# Side-chain substitutions in a minibinder against a DksA/TraR zinc finger protein

The target was a bacterial zinc finger DksA/TraR C4-type domain-containing protein.

Target sequence: MSVDSPTHLTDGQLGALRDEIDRQLAKLQRSMRVTNEALRPVELDQTAVGRLSRIDLLQNQGLTRNLHQREQISLALLLEALKKMEAGAYGVCTACGSHIPFERLFVFPETPDCAACG

Starting binder sequence: QPIDEEELEEELEETIEILEEELGSEELARAIVAEGLEDADGSESDAEALALRIFLYAARIAAKLLPDEAVADRLIARRRRRRARR

This is the structural model for those sequences.
Amino acid sequence: MSVDSPTHLTDGQLGALRDEIDRQLAKLQRSMRVTNEALRPVELDQTAVGRLSRIDLLQNQGLTRNLHQREQISLALLLEALKKMEAGAYGVCTACGSHIPFERLFVFPETPDCAACG
Amino acid sequence: QPIDEEELEEELEETIEILEEELGSEELARAIVAEGLEDADGSESDAEALALRIFLYAARIAAKLLPDEAVADRLIARRRRRRARR
Repeated sequence: MSVDSPTHLTDGQLGALRDEIDRQLAKLQRSMRVTNEALRPVELDQTAVGRLSRIDLLQNQGLTRNLHQREQISLALLLEALKKMEAGAYGVCTACGSHIPFERLFVFPETPDCAACG
Repeated sequence: QPIDEEELEEELEETIEILEEELGSEELARAIVAEGLEDADGSESDAEALALRIFLYAARIAAKLLPDEAVADRLIARRRRRRARR
């Protein structure tokens, strides 16, 4: 049993996660362009039918704003995850120090926390 | 090496069902799966492996759309339970 690595992830798993971080950075840039365009101000329609459609648009725009804000945070966290990989510290919960399981890291490669703490 | 499209479609329909159970909207579930499929394009040569990757991407998208931080973990658990019954 090797004791030379501080991570619970195999070299193959780290490689797959690095590839996923690179892929997610590229996709995040595309998604942020889409959410930024969707957040452009919407002109209100003064008819009763337009008013009902406007309520639906405002609900959708609220969801889009939440997504865009999360995307900005995700970008910063993905960049931090790359730094942790280079330092050999990736995959450790910042709150409790536990190892984060591979499946959770695959879904959230940027996550700083395990499921119990996040 | 061509992907078995029929197997992939069956796997994606299961993913849509799992997402719909959590999200309450088939339309939203299908949009999320479509986004996940685009994200995973060309990443796997096996339909089951590609479906897993699409599912995990969809779980991530769902978690970003909702203020419920546990949704991805619940989706993973739901998929695990369904596949244990197969």

All structures and binding outcomes described here were computed, not measured.

## Arg60→Asp

Arg60→Asp, in helix 3 of the binder, was predicted to destabilize the complex. It replaced a long, positive side chain with a short, negative one. Neither this candidate nor the starting design could be placed reliably on the target, so no contact explained the result. The starting design remained the template, the best design so far and the basis for the next substitution.

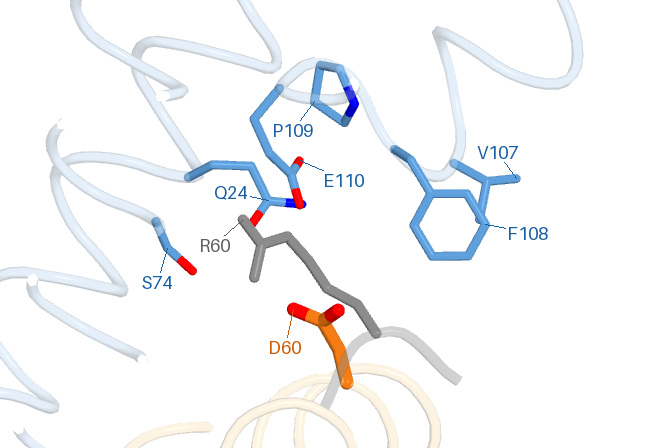
Arg60→Asp, with the old side chain in gray, the new one in orange, and target Gln24, Ser74, Val107, Phe108, Pro109 and Glu110 in blue. In every panel, a dashed line is a polar contact in that particular model; a bond that most other predictions lack is treated as absent in the text.

## Leu66→Trp/Ile76→Lys

Leu66→Trp/Ile76→Lys was modelled as a probable impairment. The pair added aromatic bulk to binder helix 3 and exchanged a hydrophobic residue for a charged one in helix 4. With the binding geometry uncertain and both substitutions made together, neither could be blamed individually.

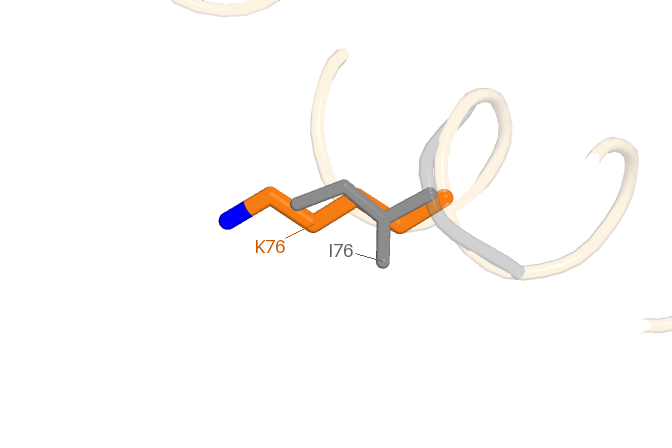
Ile76→Lys, with the old binder superimposed on the new pose and no target residue near enough to draw.

## Asp73→Ser

Asp73→Ser was evaluated for its effect on binding, and the prediction was unfavorable. Serine kept this helix 4 position of the binder polar but removed its charge. No dependable contacts were available to interpret the change, and it was discarded.

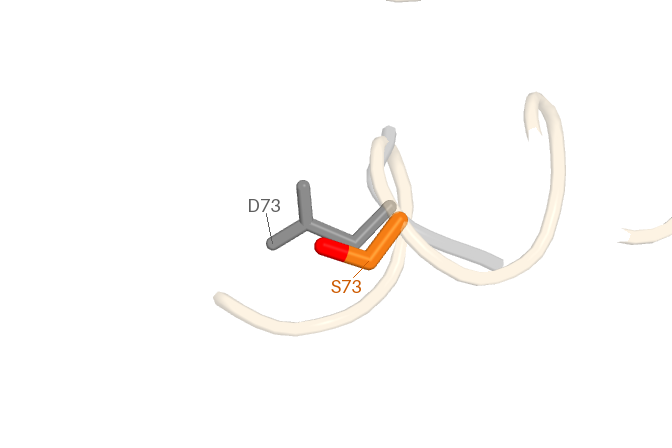
Asp73→Ser, with the old binder overlaid on the new pose and no target residue within drawing range.

## Tyr57→Trp/Lys64→Leu

Tyr57→Trp/Lys64→Leu gave a complex predicted to be less stable than the template's. Along binder helix 3, a phenol became a larger indole and a charged side chain became hydrophobic. The binder's placement stayed unresolved, as did the cause of the decline.

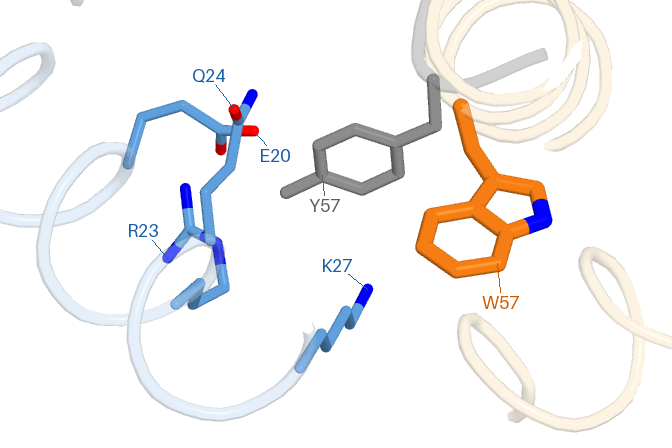
Tyr57→Trp with target Glu20, Arg23, Gln24 and Lys27.

## Ala63→Leu/Asp68→Ile

For Ala63→Leu/Asp68→Ile, the prediction was a probable impairment. Both substitutions added hydrophobic surface to the binder, one in helix 3 and one in the following loop. Such surface generally helps only when it meets a complementary patch, and no well-defined interface emerged.

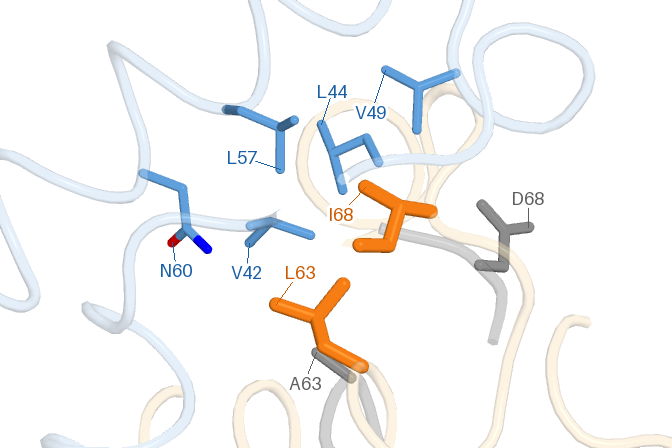
Ala63→Leu/Asp68→Ile with target Val42, Leu44, Val49, Leu57 and Asn60, the old binder superimposed on the new pose.

## Asp73→Lys

The computed effect of Asp73→Lys on binding was unfavorable. Reversing this charge in binder helix 4, like removing it, fared worse than keeping aspartate. That suggested a preference for an acidic residue, although these models were too uncertain to identify a partner.

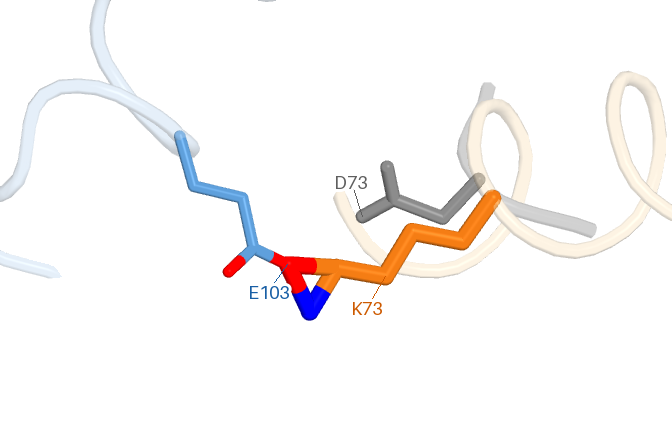
Asp73→Lys with target Glu103, the old binder overlaid on the new pose.

## Leu65→Pro/Ile76→Gln

Leu65→Pro/Ile76→Gln destabilized the modelled complex. Proline lacks a backbone amide hydrogen and may have disturbed binder helix 3, while glutamine made a hydrophobic position in helix 4 polar. Their effects could not be separated or traced to contacts.

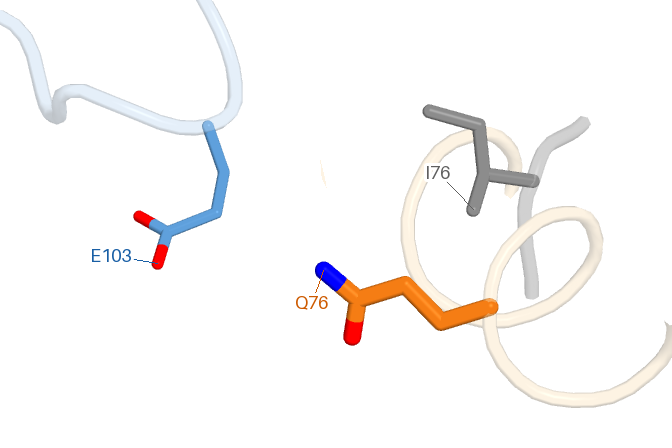
Ile76→Gln with target Glu103, the old binder aligned to the new pose.

## Leu56→Gly

Leu56→Gly was computed to be a probable impairment. Glycine removed a hydrophobic side chain from binder helix 3 and allowed more backbone flexibility. Either change might have mattered, but without a credible bound arrangement the explanation remained open.

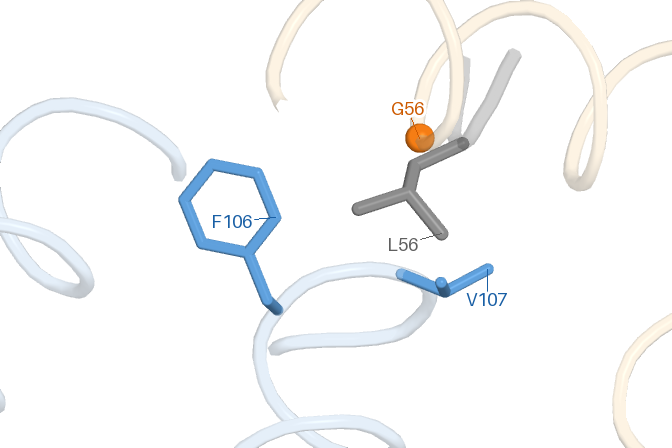
Leu56→Gly with target Phe106 and Val107.

## Arg53→Ala

Arg53→Ala was assessed next, and its predicted effect was unfavorable. Alanine suits helices well, so the loss of arginine's reach or charge seemed a likelier cause than damage to binder helix 3. No reliable contacts supported that inference.

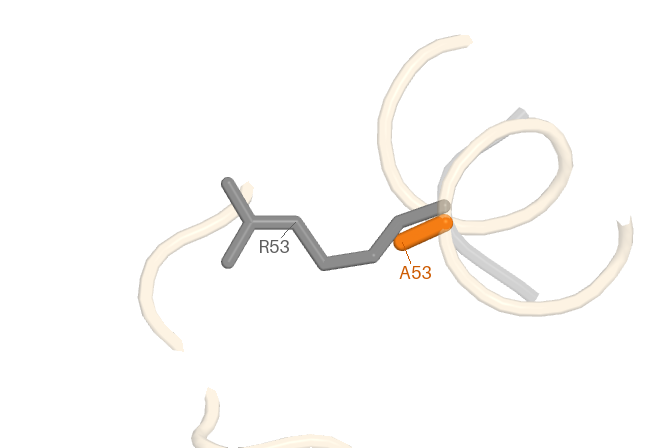
Arg53→Ala, with the old binder aligned to the new pose and no target residue close enough to show.

## Leu56→Met/Arg60→Val

Leu56→Met/Arg60→Val was predicted to weaken the complex. Binder helix 3 received a more flexible hydrophobic residue and lost a positive charge to β-branched valine, a poorer helix former. Again the binding mode was undefined, and the template was kept.

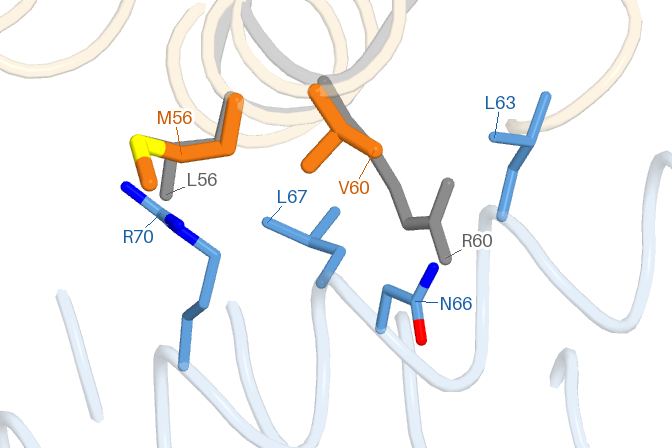
Leu56→Met/Arg60→Val with target Leu63, Asn66, Leu67 and Arg70, the old binder superimposed on the new pose.

## Leu56→Ile

Leu56→Ile emerged from modelling as a probable impairment. Isoleucine matches leucine in size but branches nearer the backbone, so shape or helix preference may have mattered at this binder position. The uncertain complexes could not distinguish the two.

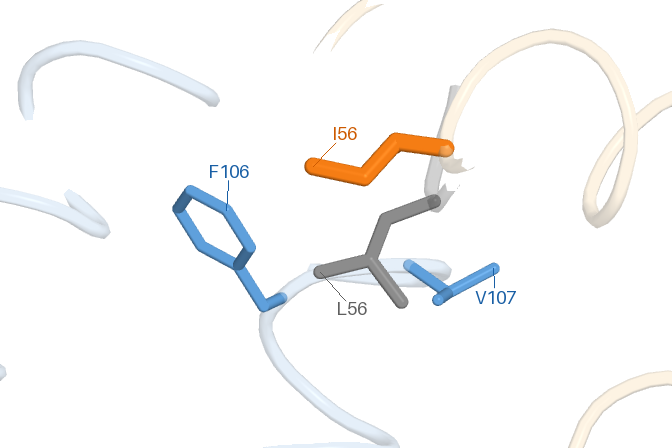
Leu56→Ile with target Phe106 and Val107.

## Asp39→Gln

Asp39→Gln was evaluated for its effect on binding, and the prediction was strongly favorable. The binder now took up a defined position on the target, yet its new Gln39, in helix 2, made no persistent target contact.

Direct contacts therefore did not explain the large gain. Glutamine favors helices more than aspartate does, and it removed a negative charge from a very acidic binder, so an indirect effect was plausible. This candidate became the template.

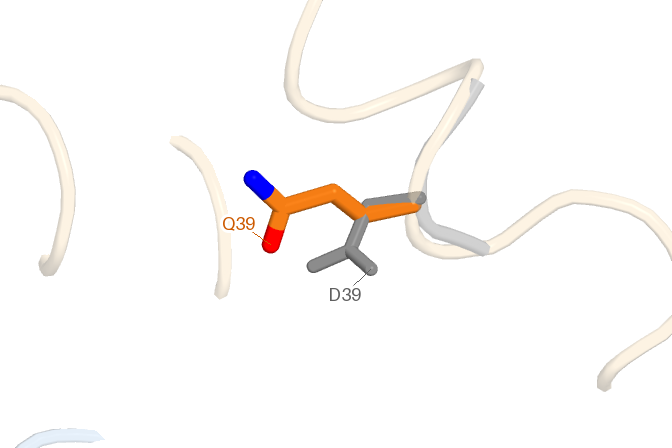
Asp39→Gln, with the old binder overlaid on the new pose and no target residue near enough to draw.

## Glu69→Trp

Glu69→Trp was predicted to destabilize the complex severely. In the template, Glu69 of binder helix 4 only grazed target Phe108. With tryptophan there, the binder could no longer be placed reliably. The indole may have been too bulky, or the lost charge may have mattered. An aromatic neighbor on the target was evidently no guarantee that another ring would help.

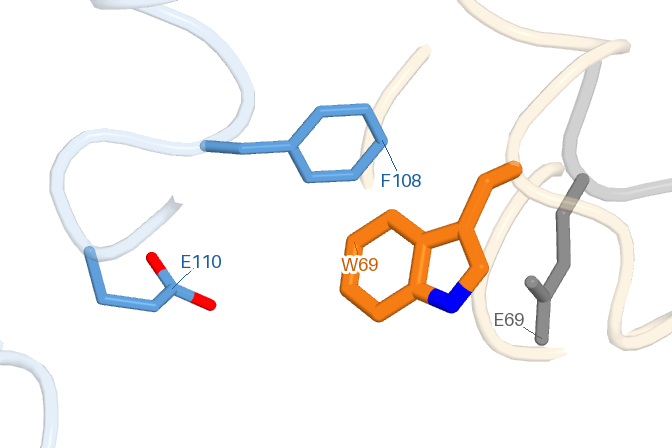
Glu69→Trp with target Phe108 and Glu110.

## Tyr57→Phe

Tyr57→Phe was modelled as a probable impairment, and a large one. Binder Tyr57 had formed a hydrogen bond to target Glu20 while resting against target Phe106. Phenylalanine kept the ring and lacked only the hydroxyl, yet the defined binding mode disappeared. This suggested that a polar group able to reach Glu20 was important, and the template was retained.

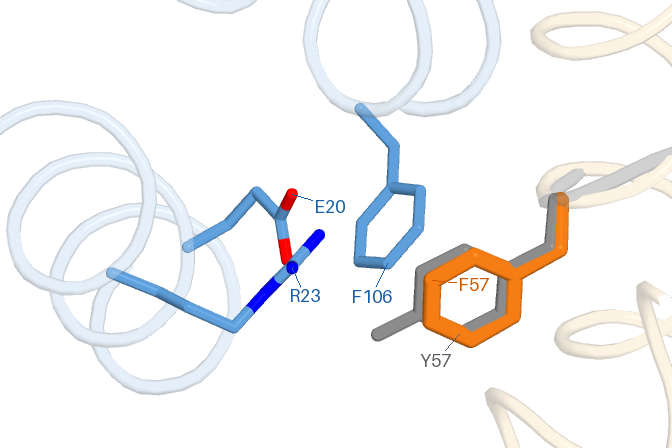
Tyr57→Phe with target Glu20, Arg23 and Phe106, the variant superimposed on the earlier design's pose.

## Leu56→Ala

The computed verdict on Leu56→Ala was strongly unfavorable. Binder Leu56 had nestled against target Glu103, Phe106 and Val107, whereas the alanine candidate had no dependable placement. A methyl group was probably too small to cover this largely hydrophobic patch. Together with the glycine and isoleucine results on the earlier template, this pointed to a need for both the bulk and the shape of leucine.

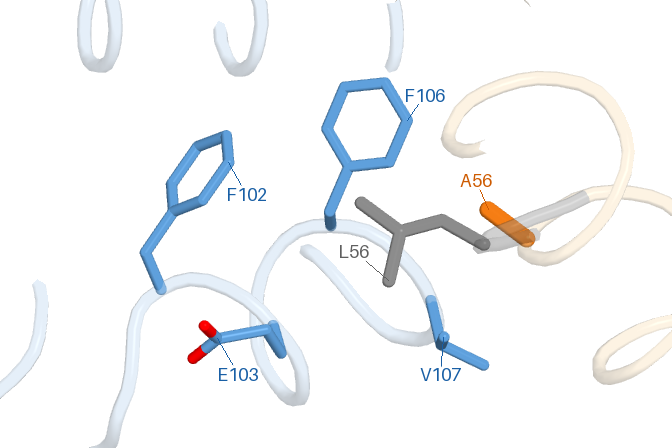
Leu56→Ala with target Phe102, Glu103, Phe106 and Val107.

## Ser43→Glu/Tyr57→Arg

Ser43→Glu/Tyr57→Arg was predicted to stabilize the complex. Binder position 43, in a loop, made no lasting target contact before or after. At position 57, arginine kept the packing against target Phe106 and replaced the hydrogen bond to target Glu20 with a salt bridge, although it lay near the like charge of target Arg23.

Other contacts shifted too. Binder Arg60 gave up its own salt bridge with Glu20 and its hydrogen bond to the Phe106 backbone, instead lying against target Gln24 and pairing with target Glu110. Binder Glu69 settled against target Phe108.

Arginine plausibly supplied the partner for Glu20 that phenylalanine could not, and that tryptophan, tried earlier in a pair, may have positioned poorly. However, no candidate isolated it from Glu43. Both substitutions joined Gln39 in the template.

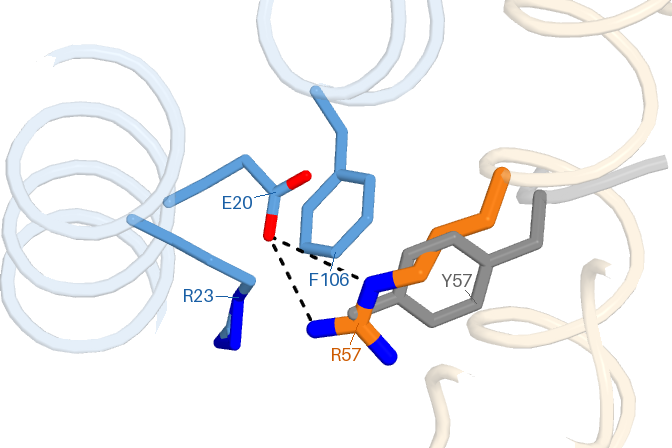
Tyr57→Arg with target Glu20, Arg23 and Phe106.

## Lys64→Trp

For Lys64→Trp, the prediction was a probable improvement. Lys64, in binder helix 3, had made only glancing contact with target Glu110. Trp64 lay against target Arg70 and also formed a backbone hydrogen bond to it. Elsewhere, binder Gln39 gained a hydrogen bond to target Lys27, while binder Leu56 lost contact with target Glu103.

A broad, electron-rich indole is a good partner for arginine, which may explain the gain. Leucine lacks such a ring, but its earlier trial involved another template and a second substitution, so it offered no clean comparison. Trp64 was kept.

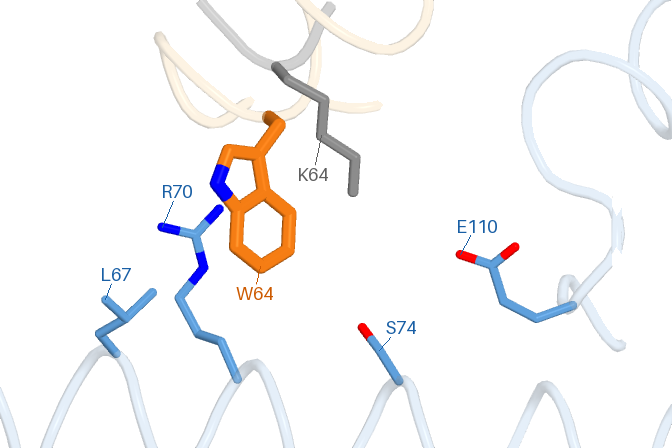
Lys64→Trp with target Leu67, Arg70, Ser74 and Glu110.

## Asp39→Gln/Ser43→Glu/Tyr57→Arg/Lys64→Trp

The best design overall combined these four substitutions. It was predicted to bind far better than the starting design, and its interface was modelled with confidence.

Final binder sequence: QPIDEEELEEELEETIEILEEELGSEELARAIVAEGLEQADGEESDAEALALRIFLRAARIAAWLLPDEAVADRLIARRRRRRARR

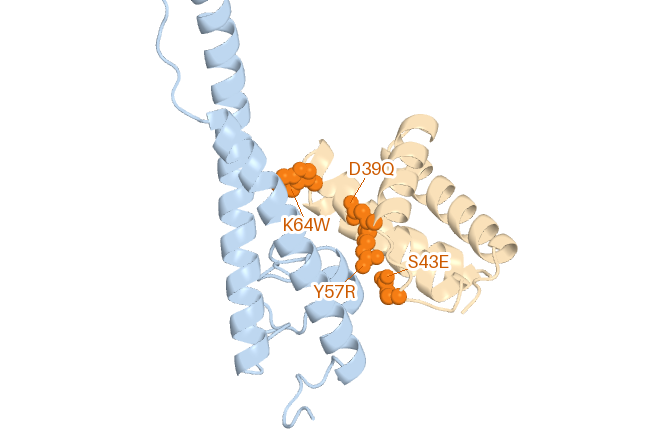
The final complex, with the target in pale blue, the binder in pale orange and the side chains that differ from the start as orange spheres.

The predictions favored a binder whose helices 3 and 4 covered the hydrophobic patch formed by target Phe106, Val107 and Phe108. Leucine was preferred at binder position 56, against Phe106 and Val107. The long side chains of binder Arg53 and Arg57 also met Phe106, while binder Glu69 and the small Ala63 and Ala72 accommodated Phe108.

Around this patch, the favored design offered complementary charges. Binder Arg57 and Arg60 paired with target Glu20 and Glu110, respectively, and binder Asp73 with target Arg104. Binder Arg80 paired with target Glu103, against which binder Ile76 also packed. The predictions further favored neutral glutamine at binder position 39, which ultimately hydrogen-bonded to target Arg23 and Lys27, and tryptophan at 64, which joined binder Pro67 against target Arg70.

The clearest changes to avoid in the binder were shrinking Leu56, leaving position 57 without a polar group for target Glu20, and placing tryptophan at 69. Weaker evidence, from complexes of uncertain geometry, argued against removing or reversing the charges at binder positions 53, 60 and 73.